Editing a minibinder against a histidine kinase

The target is a histidine kinase, or possibly one domain of it, from an unclassified betaproteobacterium. Its sequence is: MRIGEFCTRYVVQCERTATALEVAQLMRTSHVGDVIVIDQPNGKKLAAGIVTDRDLVVKVLAREVDPTAVTAADIMSGELITAGEANDAYETAELMRFRGVRRLPVVDEDGGLVGIVTLDDLLKVMGDELTILGRVMSRERFQEQRAIR

The site is mostly helical, running from Asp88 to Arg97 and from Leu119 to Arg141, with a loop at Gly100 to Arg102. The 92-residue binder meets it with its second and third helices and nearby loops, and starts as: NRRKRRLERRLEELAEELRKLLERARRRNRDHDDDDDDAGYYLSSSQIEEIIEIIEQAIELVKKGMLSERQIKFLLPLFSIAYDMLNNRHFQ

This is the structural model for those sequences.
């Protein structure tokens, strides 16, 4: 179960130079709480950072900063936590828990943005496995009933 | 396997606590607009129902010894994340 196989390929993204206001507007129109900041030094989109709605509240609104005067690069987190597209789903769930995040940008070997993986993606994968096991349990009970007869 | 039994108990305990929190959230959402899942602080009604279903399946399977150690190790962090979200812990 490699996350590149089931991650969400559509990613809401912005350039480093997007203003905090533009990022907030993008969050509103796209119905997301996170925006991935990208670099495109040679036309390939590289994951450079992430801006969250909490960043906007804490770093812009609460500090009374003009949201047209600061950029995504100014307010994004200094450490970008990513998952590789070849990473195992189980390792990715543990990374989410350890780092306290519920979504991760998914990148290729070169840091190219592939998609985003969320808690919901991982829950769906596991839910499918539990459904299969539930069918095994139902067959086991049926066999037990026949043996008791 | 002593390690697997310990993991089974941890999963069952966490799943029961998470179910209690989700039942409260389910009742709260019955009286509110279900479209408000973009705030980052609430689980949508559909998310709550999905997680409850997974929890109930996991509890049944763990009590019958049908979960592998690998599956338990996968479920533990996922349920922990959901639990922390419902307790308003800091998540990104």
């Amino acid at each position: 179960m490699r996350i590149g196989e089931f991650c969400t390929r559509y990613v809401v993204q912005c350039e480093r130079t997007a203003t905090a206001l533009e990022v907030a507007q993008l969050m509103r129109t796209s119905h997301v709480g996170d925006v991935i900041v990208i670099d495109q030094p040679n036309g390939k989109k590289l994951a450079a950072g992430i801006v969250t709605d909490r960043d906007l509240v804490v770093k812009v609104l609460a500090r009374e900063v003009d949201p047209t005067a600061v950029t995504a690069a100014d307010i994004m987190s200094g450490e970008l936590i990513t998952a590789g597209e070849a990473n195992d789903a189980y390792e990715t769930a543990e990374l989410m828990r350890f780092r306290g995040v519920r979504r991760l940008p998914v990148v290729d070997e070169d840091g190219g943005l592939v998609g985003i993986v969320t808690l919901d993606d991982l829950l769906k994968v596991m839910g499918d496995e539990l459904t299969i096991l539930g069918r095994v349990m139902s067959r086991e009970r049926f066999q037990e009933q026949r043996a008791i007869r | 396997n002593r390690r697997k039994r310990r993991l089974e108990r941890r999963l069952e305990e966490l799943a029961e606590e998470l179910r209690k929190l989700l039942e409260r959230a389910r009742r709260r959402n019955r009286d509110h607009d279900d479209d408000d899942d973009d705030a980052g602080y609430y689980l949508s009604s559909s998310q709550i129902e999905e997680i409850i279903e997974i929890i109930e399946q996991a509890i049944e399977l763990v009590k019958k010894g049908m979960l592998s150690e690998r599956q338990i190790k996968f479920l533990l962090p996922l349920f922990s994340i959901a639990y922390d979200m419902l307790n308003n812990r800091h998540f990104q």

Each variant is compared with the working design, the best so far. All structures and effects on binding are computed, not measured, and may be mistaken.

The first variant combines L61W and F74M. The binder's Leu61 rests on the target's Leu130, Leu133 and Met137, and its Phe74 on Ala89, Ala93, Leu122 and Met126. Predicted affinity falls, and the binder cannot be placed reliably. Tryptophan may be too bulky, or methionine a poor substitute for a flat ring.

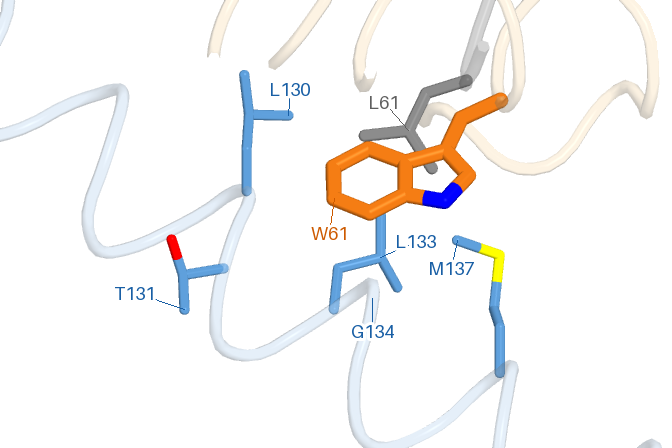
L61W near target Leu130, Leu133 and Met137, with the old side chain gray, the new one orange and target residues blue. The close-ups each come from a single predicted structure, whose polar contacts are dashed; the discussion ignores those that don't recur across predictions.

Next come L78M and F91L. Leu78 sits against the target's Ala93, Leu119, Leu122 and Leu123, while Phe91 covers Gly100 and Val101. Predicted affinity decreases, with no dependable pose. Both replacements are hydrophobic, so shape may matter at one or both positions.

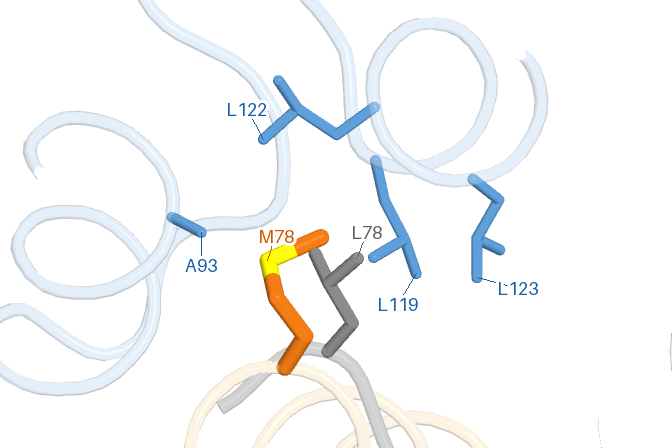
L78M, laid onto the earlier pose, with target Ala93, Leu119, Leu122 and Leu123.

A58R changes a second-helix alanine that only grazes the target's Leu130. Predicted affinity falls sharply, and the binding mode becomes uncertain. A long, charged side chain probably has no room beside this hydrophobic surface.

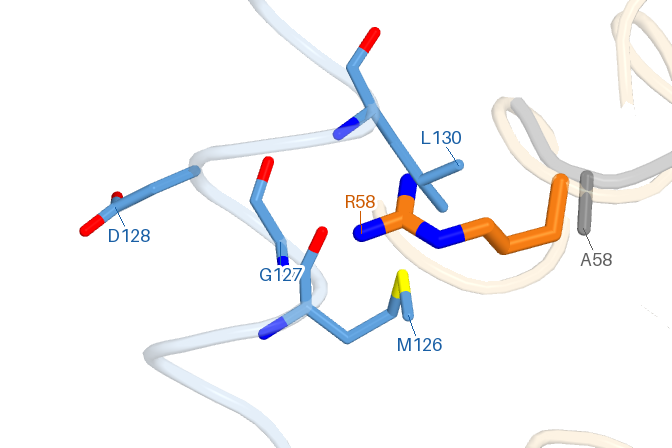
A58R, laid onto the earlier pose, near target Met126, Gly127, Asp128 and Leu130.

R70K and L75V both lie in the third helix, where Arg70 forms a salt bridge with the target's Asp88 and Leu75 touches Met126. There is a large decrease in predicted affinity and no trustworthy placement. Lysine keeps the charge but changes the geometry, while valine is shorter and less suited to helices; either could be responsible.

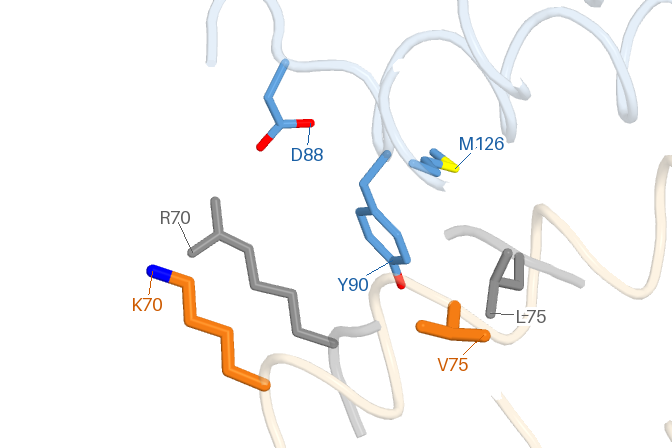
L75V and R70K with target Asp88, Tyr90 and Met126.

Q57G and L61R alter two residues that share the target's Leu130, with Leu61 also reaching Leu133 and Met137. Predicted affinity falls steeply, leaving the pose unresolved. Glycine may loosen the helix, and arginine would bring charge into a hydrophobic patch.

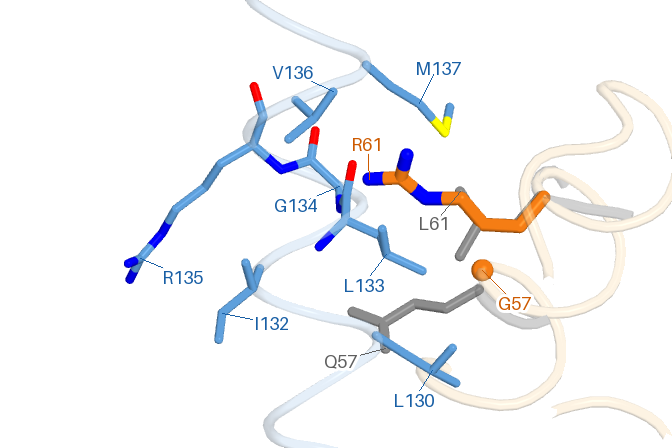
L61R and Q57G, laid onto the earlier pose, near target Leu130, Leu133 and Met137.

E60R is paired with L67A. Glu60 leans on the target's Met137, and Leu67, in a loop, brushes Leu130 and Leu133. Predicted affinity decreases, and no clear arrangement emerges. The new arginine might repel the target's Arg141, or the lost leucine might have supported the binder's fold.

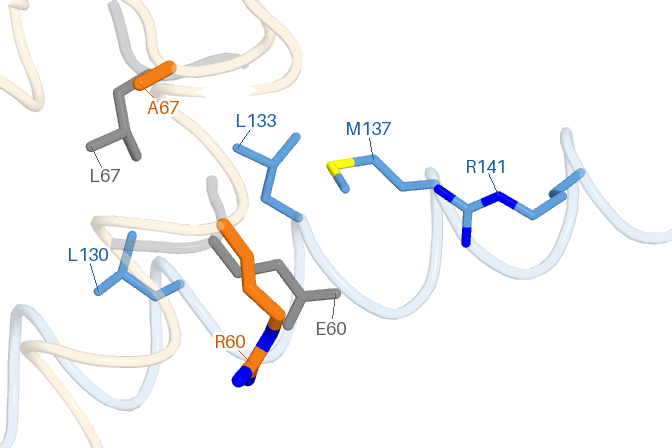
E60R and L67A with target Leu130, Leu133, Met137 and Arg141.

Q57I changes only the glutamine lying on the target's Leu130. Predicted affinity is essentially unchanged. Isoleucine makes the same contact, suggesting that the amide is dispensable here. The working design stays as it is.

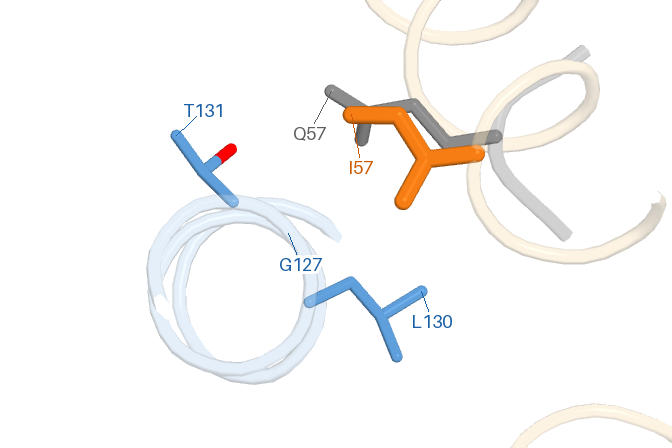
Q57I with target Gly127, Leu130 and Thr131.

Q47R and R70F replace two polar contacts, Gln47's hydrogen bond to the target's Asp120 and Arg70's salt bridge with Asp88. Predicted affinity falls, and the docking is unreliable. Phenylalanine cannot form the salt bridge, a plausible cost, though the arginine at 47 may also contribute.

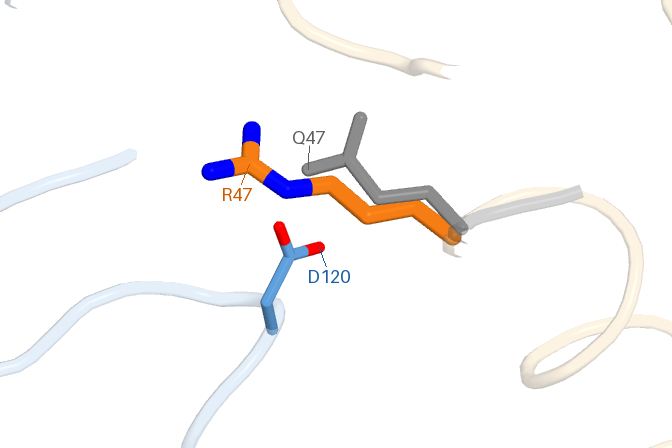
Q47R beside target Asp120.

R30K comes with S80L. Arg30, in the first helix, has no lasting target contact, while Ser80, in the third, touches the target's Arg97. Predicted affinity rises substantially, and this becomes the working design. Lys30 stays clear of the target and Leu80 lies against Arg97. The binder's Phe91 gains contact with Arg102, while its Pro77 leaves Arg97. Leucine favors a helix and can cover the hydrocarbon part of an arginine, making it the likelier cause, though the edits are not separated.

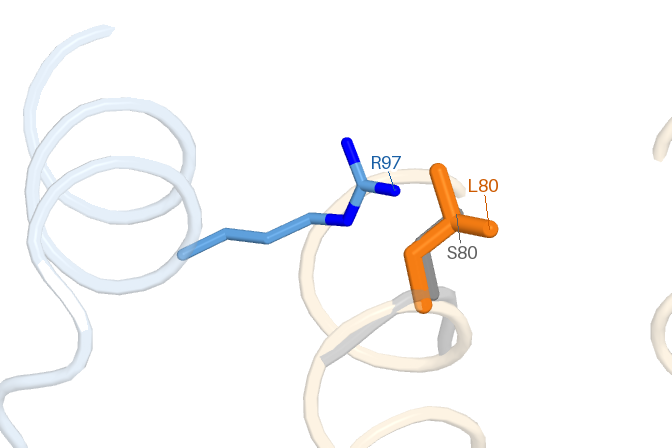
S80L beside target Arg97, with the old binder laid onto the new pose.

F74L and L80A follow. Phe74 now touches the target's Ala89, Tyr90, Leu122 and Met126, and Leu80 touches Arg97. The result is a large fall in predicted affinity. Leu74 keeps three partners but loses Leu122, and Ala80 still reaches Arg97. Both side chains are smaller, so reduced burial is a reasonable explanation.

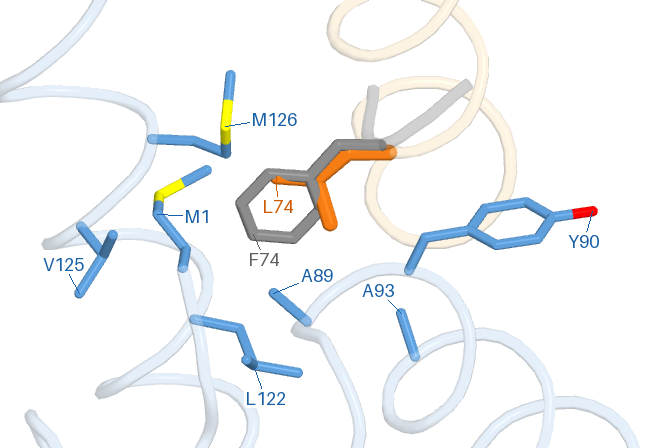
F74L with target Ala89, Tyr90, Leu122 and Met126.

G40D and Q92L change loop residues that hydrogen-bond through the backbone, Gly40 to the target's Arg102 and Gln92 to Gly100. Predicted affinity decreases. Leu92 keeps its bond, as backbone pairing allows. Asp40 makes no stable contact, but the binder's Tyr42 picks up a backbone hydrogen bond to Arg102, so the contacts do not clearly explain the decrease.

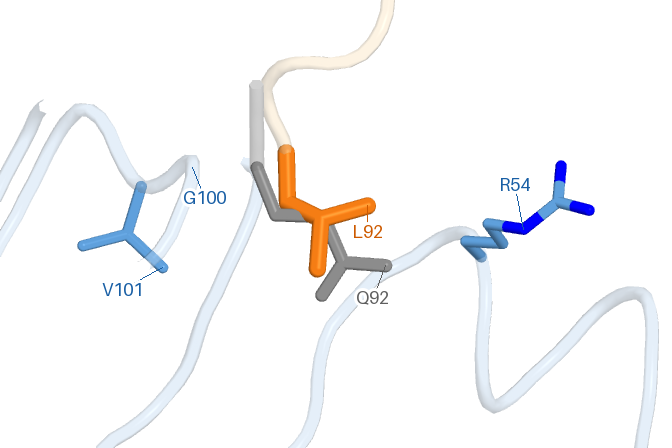
Q92L with target Arg54, Gly100 and Val101.

Q47I replaces the second-helix glutamine that hydrogen-bonds to the target's Asp120. Predicted affinity falls. Isoleucine still touches Asp120 but cannot donate a side-chain hydrogen bond, which probably leaves the carboxylate less well satisfied.

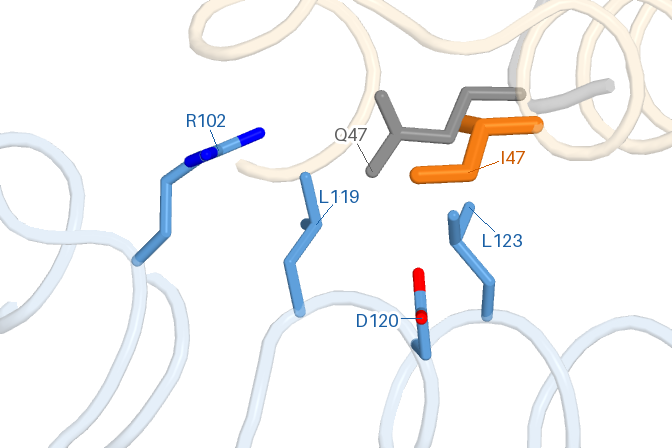
Q47I with target Arg102, Leu119, Asp120 and Leu123.

Y41D is combined with I54V. The binder's loop residue Tyr41 rests on the target's Arg54, and the binder's Ile54 on Leu123 and Gly127. Predicted affinity decreases markedly. Asp41 only skims Arg102, and Val54 makes marginal contact with Leu123, Gly127 and Leu130. Thinner packing at either position could account for the loss.

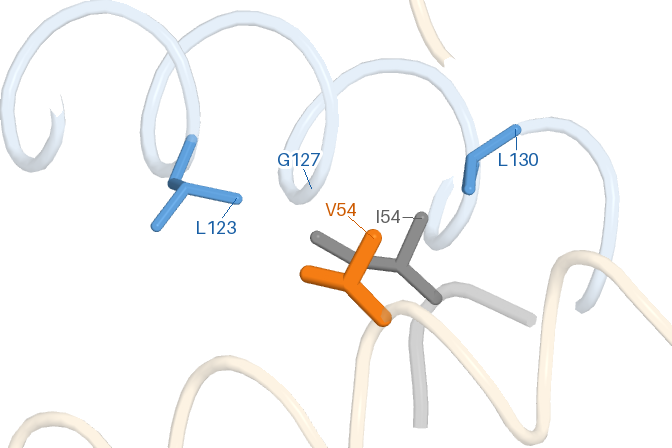
I54V with target Leu123, Gly127 and Leu130.

Y41F and Q57V revisit the tyrosine on the target's Arg54 and the glutamine on Leu130. Here predicted affinity falls a long way. Phe41 has no persistent contact, and Val57 scarcely reaches Leu130. The tyrosine hydroxyl may help hold the loop, or valine may be too short where isoleucine sufficed.

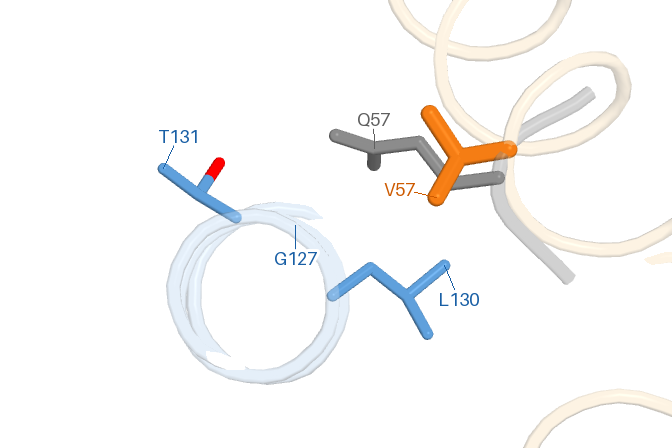
Q57V with target Gly127, Leu130 and Thr131.

M85I changes a third-helix methionine that by now lightly touches the target's Arg102 and Leu119. Predicted affinity increases, and the edit joins the working design. Ile85 only grazes Arg102, while the binder's Tyr42 gains a backbone hydrogen bond to that arginine. The benefit may be indirect, with a more compact side chain letting nearby groups settle.

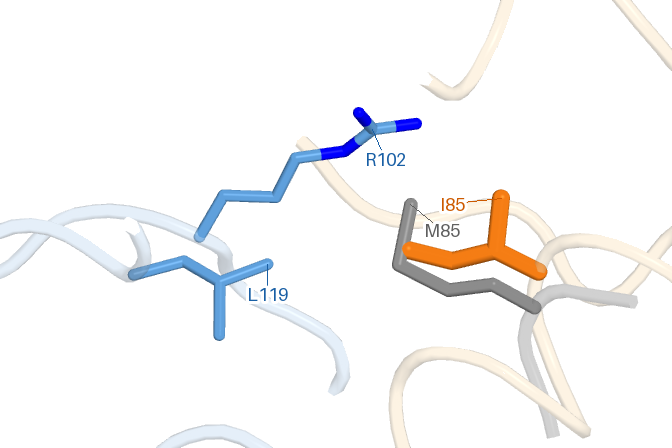
M85I with target Arg102 and Leu119.

G40Q is paired with P77V. Gly40 no longer holds a regular target contact, and Pro77, in the third helix, meets the target's Ala93 and Glu94. Predicted affinity rises, and both edits are kept. Gln40 stays off the target, while Val77 retains both partners and adds Tyr90. The binder's Phe74 also gains Tyr90 but loses Leu122 and Val125, and its Arg89 loses a hydrogen bond to the backbone of Arg97. Valine restores a helical backbone NH and broadens the contact, which may explain the rise, although Gln40 could contribute.

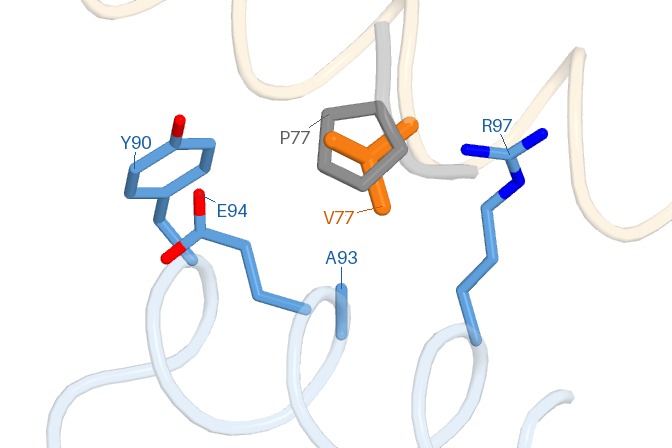
P77V with target Tyr90, Ala93, Glu94 and Arg97.

The best design overall carries R30K, G40Q, P77V, S80L and M85I. Its predicted affinity is far above that of the start, and its interface is modelled with confidence. Its sequence is: NRRKRRLERRLEELAEELRKLLERARRRNKDHDDDDDDAQYYLSSSQIEEIIEIIEQAIELVKKGMLSERQIKFLLVLFLIAYDILNNRHFQ

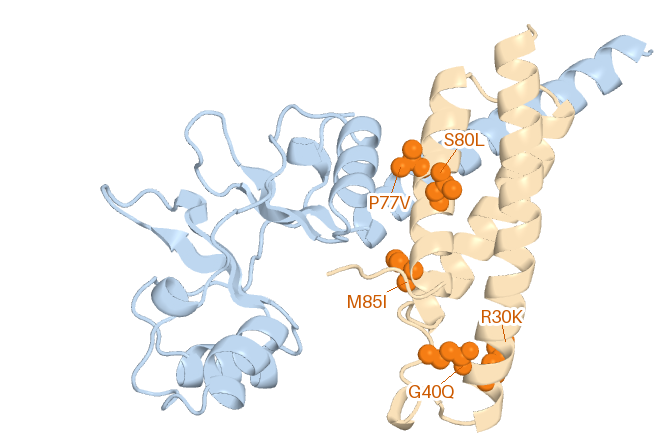
The final complex, with the target pale blue, the binder pale orange and side chains that differ from the start as orange spheres.

For this target, the predictions favor a well-fitted hydrophobic face. The binder's Ile51, Ile54 and Leu61 follow the target helix from Leu123 to Met137, while Phe74, Leu75 and Leu78 gather around Met126. Position 57 accepts glutamine or isoleucine against Leu130. Valine at 77 suits Tyr90 and Ala93, Leu80 and Ile81 cover Arg97, and Ile85 and Phe91 lie by Arg102. Around this face, the predictions favor a hydrogen-bonding glutamine at 47 for Asp120 and arginine at 70 for Asp88. The final model also pairs the binder's Asp84 with Arg97 and uses backbone hydrogen bonds from Tyr42 and Gln92 to hold the Gly100 to Arg102 loop.

The clearest things to avoid are arginine at 58 and a nonpolar isoleucine at 47, each tested alone. With less certainty, since the evidence comes from paired edits, the predictions also disfavor shrinking the side chains at 54, 74, 75 or 80, putting bulk or charge at 61, and replacing Tyr41 or Arg70.